Q: What is the target?

A: It is the RCK C-terminal domain of TrkA, a Trk system potassium uptake protein from Halomonas elongata.

Q: Here is the target sequence: VNVHSLRRGAAEAIEAIAHGDTQSSKVVGRAIGDIDLPSGTTIGAVVRGKEVLIAHDDVVVESGDHVILFVIDKRRIRDVERLFQV

The starting binder is this nanobody: QVQLVESGGGLVRTGGSLRLSCAASGSVSNFKTMKWYRQAPGLQREWIATIKRRSENIYASSVEGRFTGSRENEETVYLYLNNLEPEDTAVYYCEVYVGSSAVDYWGQGTQVTVSS

Structure prediction before any mutation:
Amino acid sequence: VNVHSLRRGAAEAIEAIAHGDTQSSKVVGRAIGDIDLPSGTTIGAVVRGKEVLIAHDDVVVESGDHVILFVIDKRRIRDVERLFQV
Amino acid sequence: QVQLVESGGGLVRTGGSLRLSCAASGSVSNFKTMKWYRQAPGLQREWIATIKRRSENIYASSVEGRFTGSRENEETVYLYLNNLEPEDTAVYYCEVYVGSSAVDYWGQGTQVTVSS
């Protein structure tokens, strides 16, 4: 998980890479609306190869995707890490 | 206290069908995705299904085509077990991950027994 602090102080931008398969992952194979996110956390975009997909609830995350999240409570960054662990 | 409760297990003959349910309460009812597992005596727990709303459900190859899951409402998920075989005999568990607490919750299980 890569973390990028936003200078406004309101949120952290997090880049997390989806690993694993639909069985092992809490993210891979799920539409964004099916992902059980930590409180104060939202997915903003999915980077797939050279494409950037604007996050909609029906977008399905695939293995290898880079998921861009915004988190308003930095303590939840560890929870994001656990969410993306296989 | 227990916040996930499986039910609907029982004894059924080969070829029979059962409907399992998993009811969530309290903070656990906020889940988006539910997994089902089963454990036969002496074996490791086996993932069998992932039940979602906005994307297709996913099933282990051992049950695909025979088991179907569906979410009834925010609190209850059904797992329909069809064409049951003796090898399906196991305790069946539901499991949810609740993102707001970052905790995995498990039910206590419901026994399914398939007789020859």

Where is the site?

A: It centres on target loop residues G29 to S39 and their short helical stretch, flanked by T22 to K26, D57, D58 and helical residues R76 to L83. Numbering is sequential along each chain, without an antibody scheme. All structures and outcomes here are computed, not measured.

Q: The first mutant is I58→E/S100→E/D104→E. Binder I58 rests against target T22, while S100 and D104 in CDR3 only graze the target. Is this bad news for binding?

A: No, predicted binding improves, and this becomes the running best. E58 adds a hydrogen bond to target T22, and E100's backbone bonds to target R76. Either may help, but their effects cannot be separated.

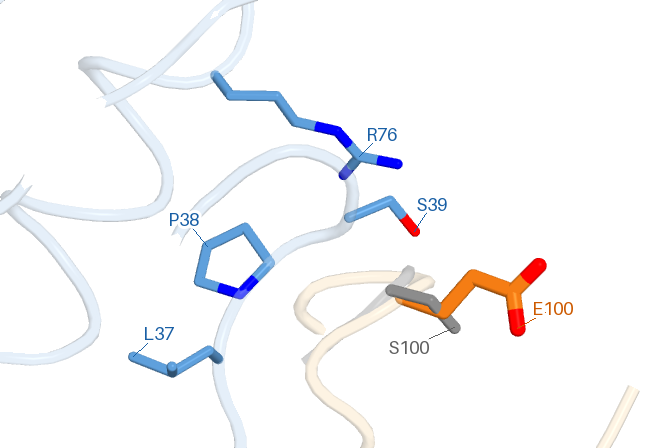
S100→E near target S39 and R76, with the old side chain gray, the new one orange and target residues blue. Throughout, dashed lines are the polar contacts of just the one model drawn; only those that persist from model to model count as bonds in the text.

Q: In CDR2, K52 lies against target R30 and D34, R54 pairs with target D58, and E58 bonds to target T22. Should K52→R/R54→Y/E58→I be avoided?

A: Yes, predicted binding drops sharply, and no reliable pose emerges. Losing R54's salt bridge is one plausible cause.

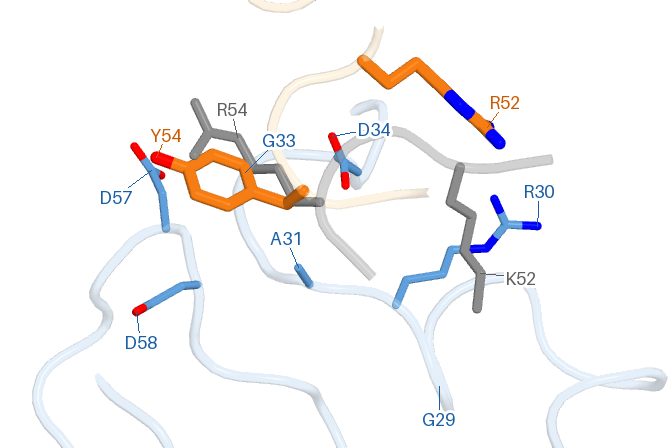
R54→Y/K52→R near target R30, D34 and D58.

Q: S55 hydrogen-bonds to target A31 and D34, while G99 and E104 make only glancing contact. Which binds more tightly, S55→D/G99→T/E104→D or the running best?

A: The running best, by a wide predicted margin. The mutant's placement is uncertain, but aspartate beside target D34 probably brings repulsion.

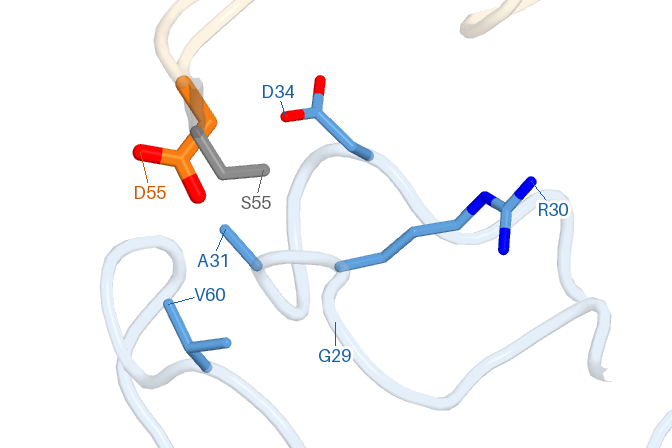
S55→D near target A31 and D34.

Q: F31 grazes target D36, the backbones of R53 and R54 bond to target D34, and R54 pairs with target D58. Is F31→I/R53→H/R54→N bad news?

A: Yes, modelled binding weakens. Both backbone bonds survive, and N54 adds hydrogen bonds to target G33 and D34. These apparently cannot make up for the missing salt bridge and the bonds lost by binder K32 and T33.

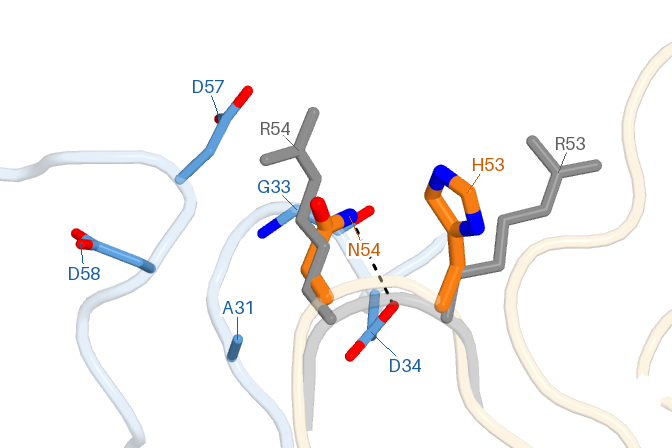
R54→N/R53→H near target G33, D34 and D58.

Q: T33 in CDR1 bonds to target R30, D34 and D36, R53's backbone bonds to target D34, and A102 sits against target D79. Should T33→E/R53→K/A102→V be avoided?

A: Yes, expected binding falls steeply, leaving no trustworthy pose. Glutamate may be too long and too negative beside the target's aspartates.

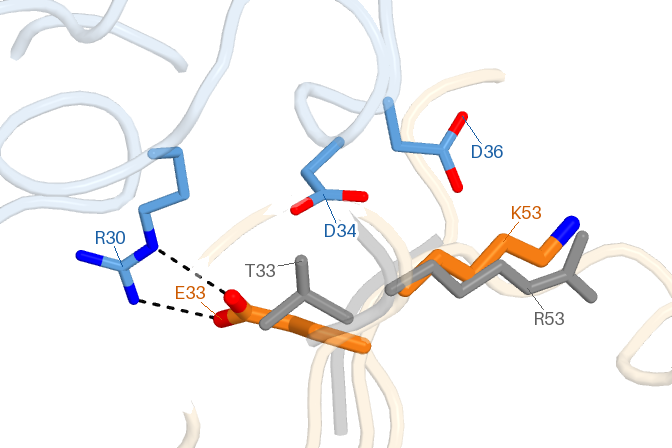
T33→E/R53→K near target R30, D34 and D36.

Q: K52 bonds to target G29's backbone, E100's backbone bonds to target R76, and E104 brushes target K26. How does K52→F/E100→R/E104→D compare with the running best?

A: It is predicted to bind far less tightly. F52 still lies against target R30 and D34, but its ring cannot donate the hydrogen bond. R100 loses the bond to target R76, perhaps through charge repulsion.

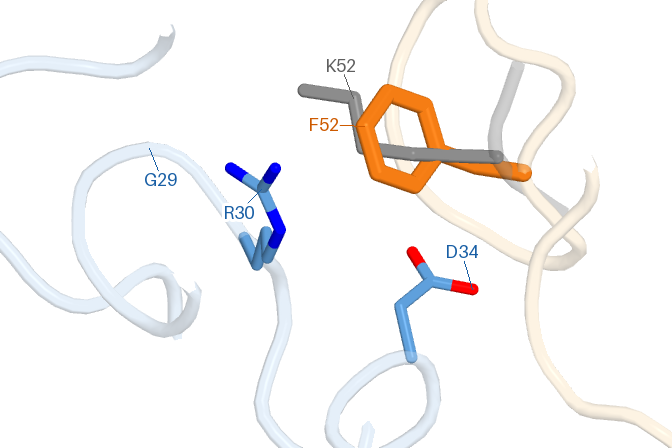
K52→F near target G29, R30 and D34.

Q: K52→I/E100→R/V103→E replaces the same two bonding residues, plus V103, which has no lasting contact. Is that bad news?

A: Yes, predicted binding is much weaker. Without a dependable pose, I can only suspect the nonpolar side chain at 52 or the reversed charge at 100.

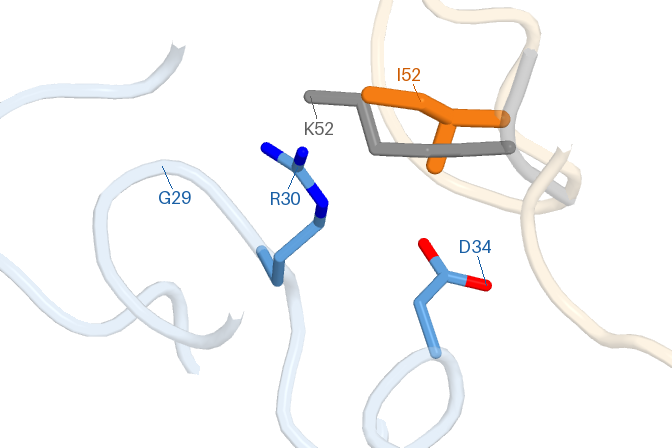
K52→I near target G29, R30 and D34.

Q: Y97 leans on target K26 and L83, G99 skims target D36 to S39, and A102 meets target D79. Should Y97→V/G99→V/A102→F be avoided?

A: Yes, computed binding drops greatly, and the pose is unresolved. The mutant may lose aromatic packing at 97 while crowding the two small positions.

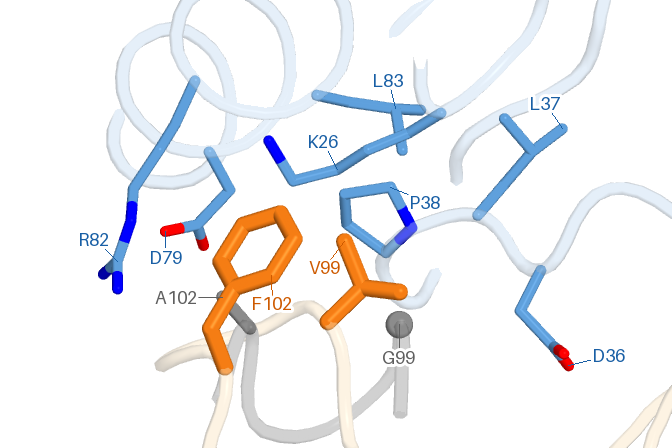
G99→V/A102→F near target D36, P38 and D79.

Q: F31 brushes target D36, while R54 and S55 both bond to target D34. Which binds more tightly, F31→Y/R54→G/S55→G or the running best?

A: The predictions strongly favor the running best and cannot place the mutant reliably. Two glycines remove side-chain bonds and probably loosen CDR2.

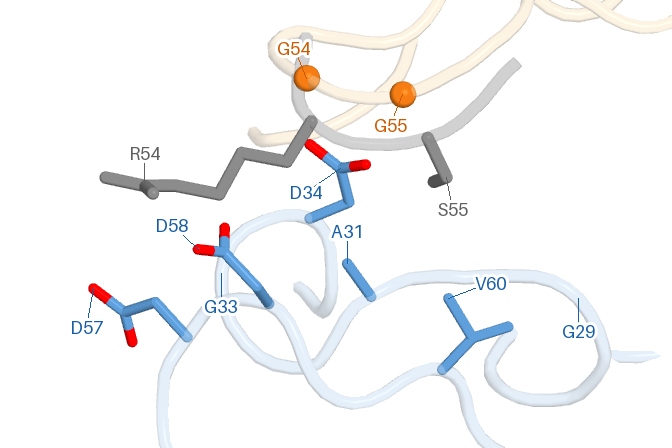
R54→G/S55→G laid onto the earlier design's pose, near target D34, D57 and D58.

Q: F31→I/T33→S/Y97→F alters a light touch on target D36, T33's three bonds, and packing against target K26 and L83. Is it bad news?

A: Yes, modelled binding falls a long way, with no clear pose to explain it. Threonine's methyl or tyrosine's hydroxyl may matter, though neither is tested alone.

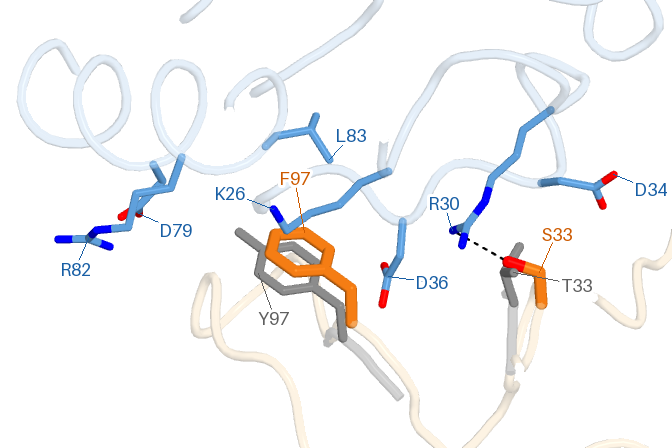
Y97→F/T33→S near target K26, R30 and L83.

Q: T33→N/E56→K/V98→Q changes that bonding threonine and two residues without stable contacts. Should it be avoided?

A: Yes, predicted binding is far poorer. The new contacts are uncertain, but asparagine may not reproduce threonine's bonding geometry.

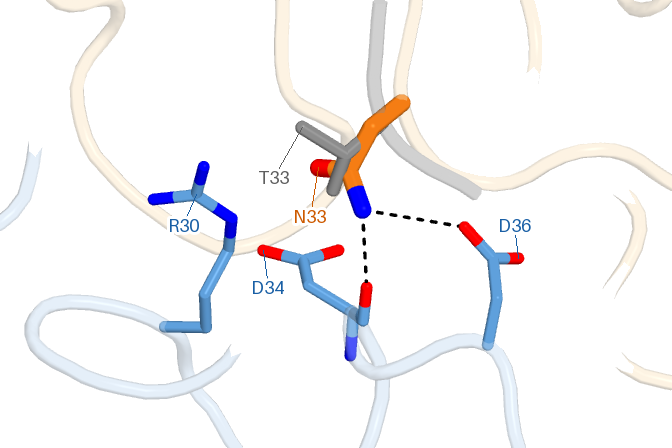
T33→N near target R30, D34 and D36.

Q: T33, K52 and S55 all touch target D34. Which binds more tightly, T33→Y/K52→T/S55→L or the running best?

A: The running best is expected to, by far. Y33 and L55 press against target R30, and T52 hardly reaches target D34. All three positions lose their hydrogen bonds, suggesting that packing cannot replace them on this polar surface.

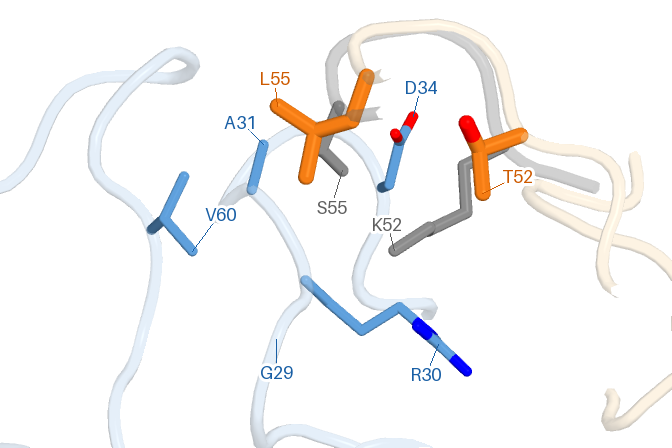
S55→L/K52→T near target R30, A31, D34 and V60.

Q: N30 and G99 graze target D36, to which T33's backbone bonds. Is N30→S/T33→H/G99→N bad news?

A: Yes, computed binding declines sharply, without a settled pose. Larger side chains may not fit at 33 or 99.

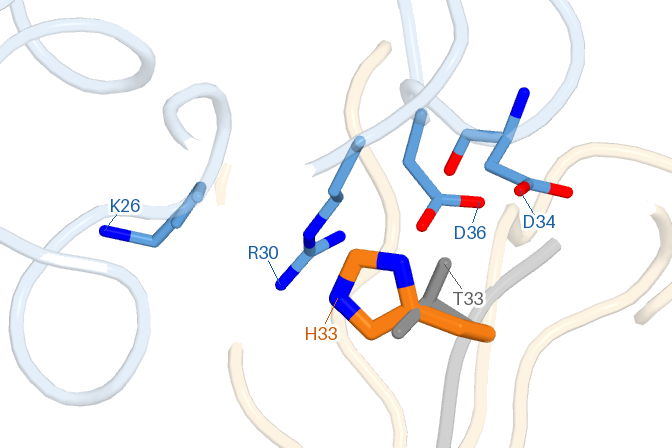
T33→H laid onto the earlier design's pose, near target R30, D34 and D36.

Q: T33→D/G99→K/A102→G changes those two positions and the alanine against target D79. Should it be avoided?

A: Yes, a large loss of binding is predicted. The pose is unreliable, though target D34 and D36 could repel the new aspartate.

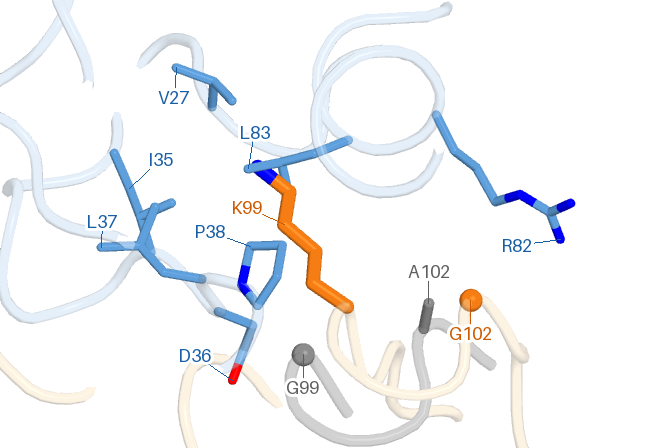
G99→K/A102→G laid onto the earlier design's pose, near target D36, R82 and L83.

Q: E58 bonds to target T22, G99 skims the target loop, and A102 touches target D79. How does E58→Q/G99→M/A102→K compare with the running best?

A: Its expected binding is much weaker, and its placement unclear. Two long side chains may push CDR3 away from the surface.

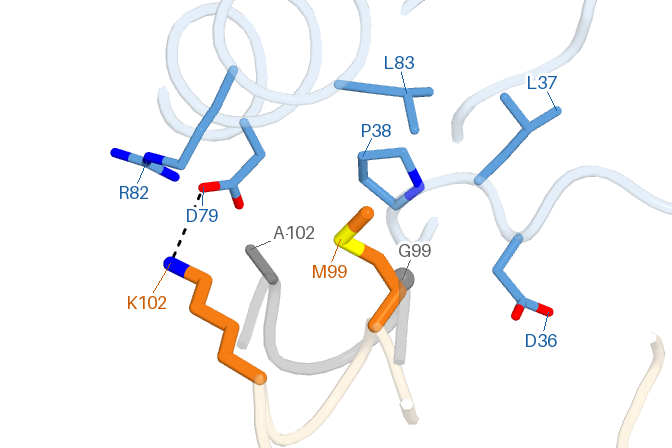
G99→M/A102→K near target D36, P38 and D79.

Q: K52 contacts target G29, R30 and D34, while E56 and V103 have no consistent partners. Is K52→S/E56→K/V103→R bad news?

A: No, predicted binding strengthens, making this the running best. S52 and K56's backbone both hydrogen-bond to target R30, while R103 has no stable contact. Binder K35 gains a bond to target S25, though T33 lets go of target R30 and K32 loses its bond to target D36. A small hydroxyl side chain may let that arginine settle against CDR2, but no mutation is isolated.

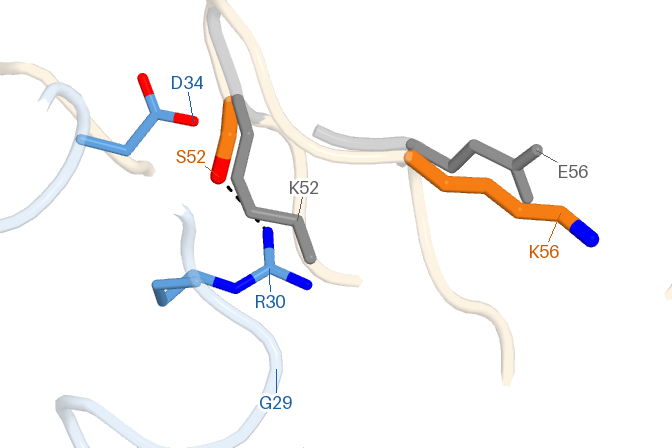
K52→S/E56→K near target G29, R30 and D34.

Q: Now S52 bonds to target R30, R54 pairs with target D57 and D58, and V98 grazes target D36. Should S52→A/R54→W/V98→G be avoided?

A: Yes, modelled binding drops steeply. A52 and W54 still lie against the target, but the bond to target R30 and both salt bridges vanish, which probably contributes. Binder S55 and G99 each lose a bond too.

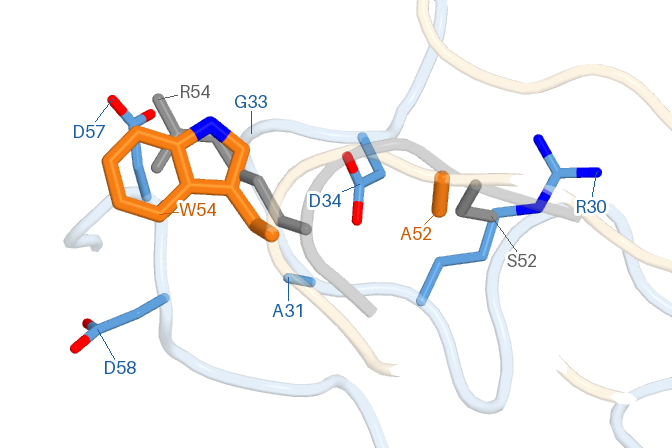
R54→W/S52→A near target R30, D57 and D58.

Q: S52→G/V98→Q/E100→S changes the same serine and valine, plus E100, which now bonds to target S39 and pairs with target R76. Which binds more tightly, this or the running best?

A: The running best, as predicted. All three new residues make only faint contact, and binder E104 loses its salt bridge to target K26. The missing polar bonds are the likely cost.

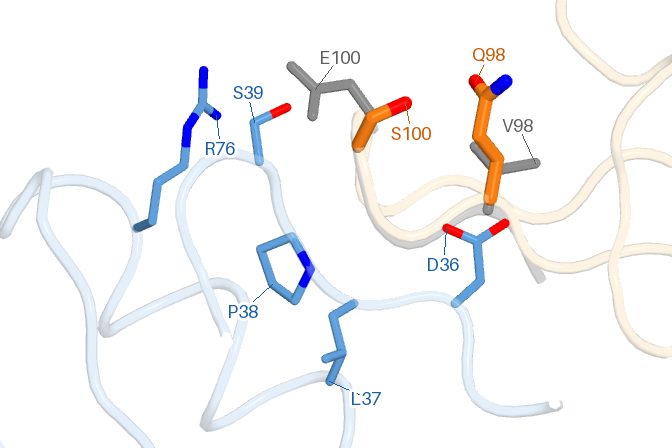
E100→S/V98→Q near target D36, S39 and R76.

Q: Which design is best overall?

A: The one carrying I58→E/S100→E/D104→E and K52→S/E56→K/V103→R. It is predicted to bind far better than the start, with a confidently modelled interface.

Its sequence is: QVQLVESGGGLVRTGGSLRLSCAASGSVSNFKTMKWYRQAPGLQREWIATISRRSKNEYASSVEGRFTGSRENEETVYLYLNNLEPEDTAVYYCEVYVGESAREYWGQGTQVTVSS

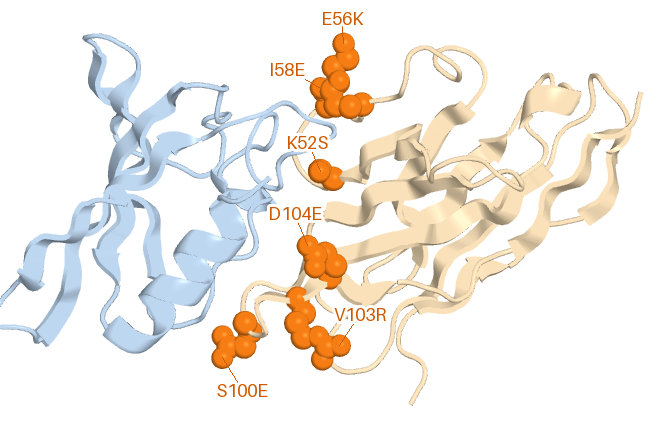
The final complex, with the target pale blue, the binder pale orange and side chains that differ from the start as orange spheres.

Q: What does this target want from a binder?

A: The predictions favor a polar CDR2 gripping target R30 and D34, with serines at 52 and 55 and arginine at 54 to reach target D57 and D58. In CDR1 they favor threonine at 33. In CDR3 they favor tyrosine at 97 for packing, small G99 and A102, and glutamates at 100 and 104 facing target R76, K26 and R82.

Because the mutations come in groups, each preference is an inference. The predictions argue against acidic binder residues beside target D34, arginine at 100, bulk at 33, 99 or 102, and trading CDR2's hydrogen bonds and salt bridges for hydrophobic packing.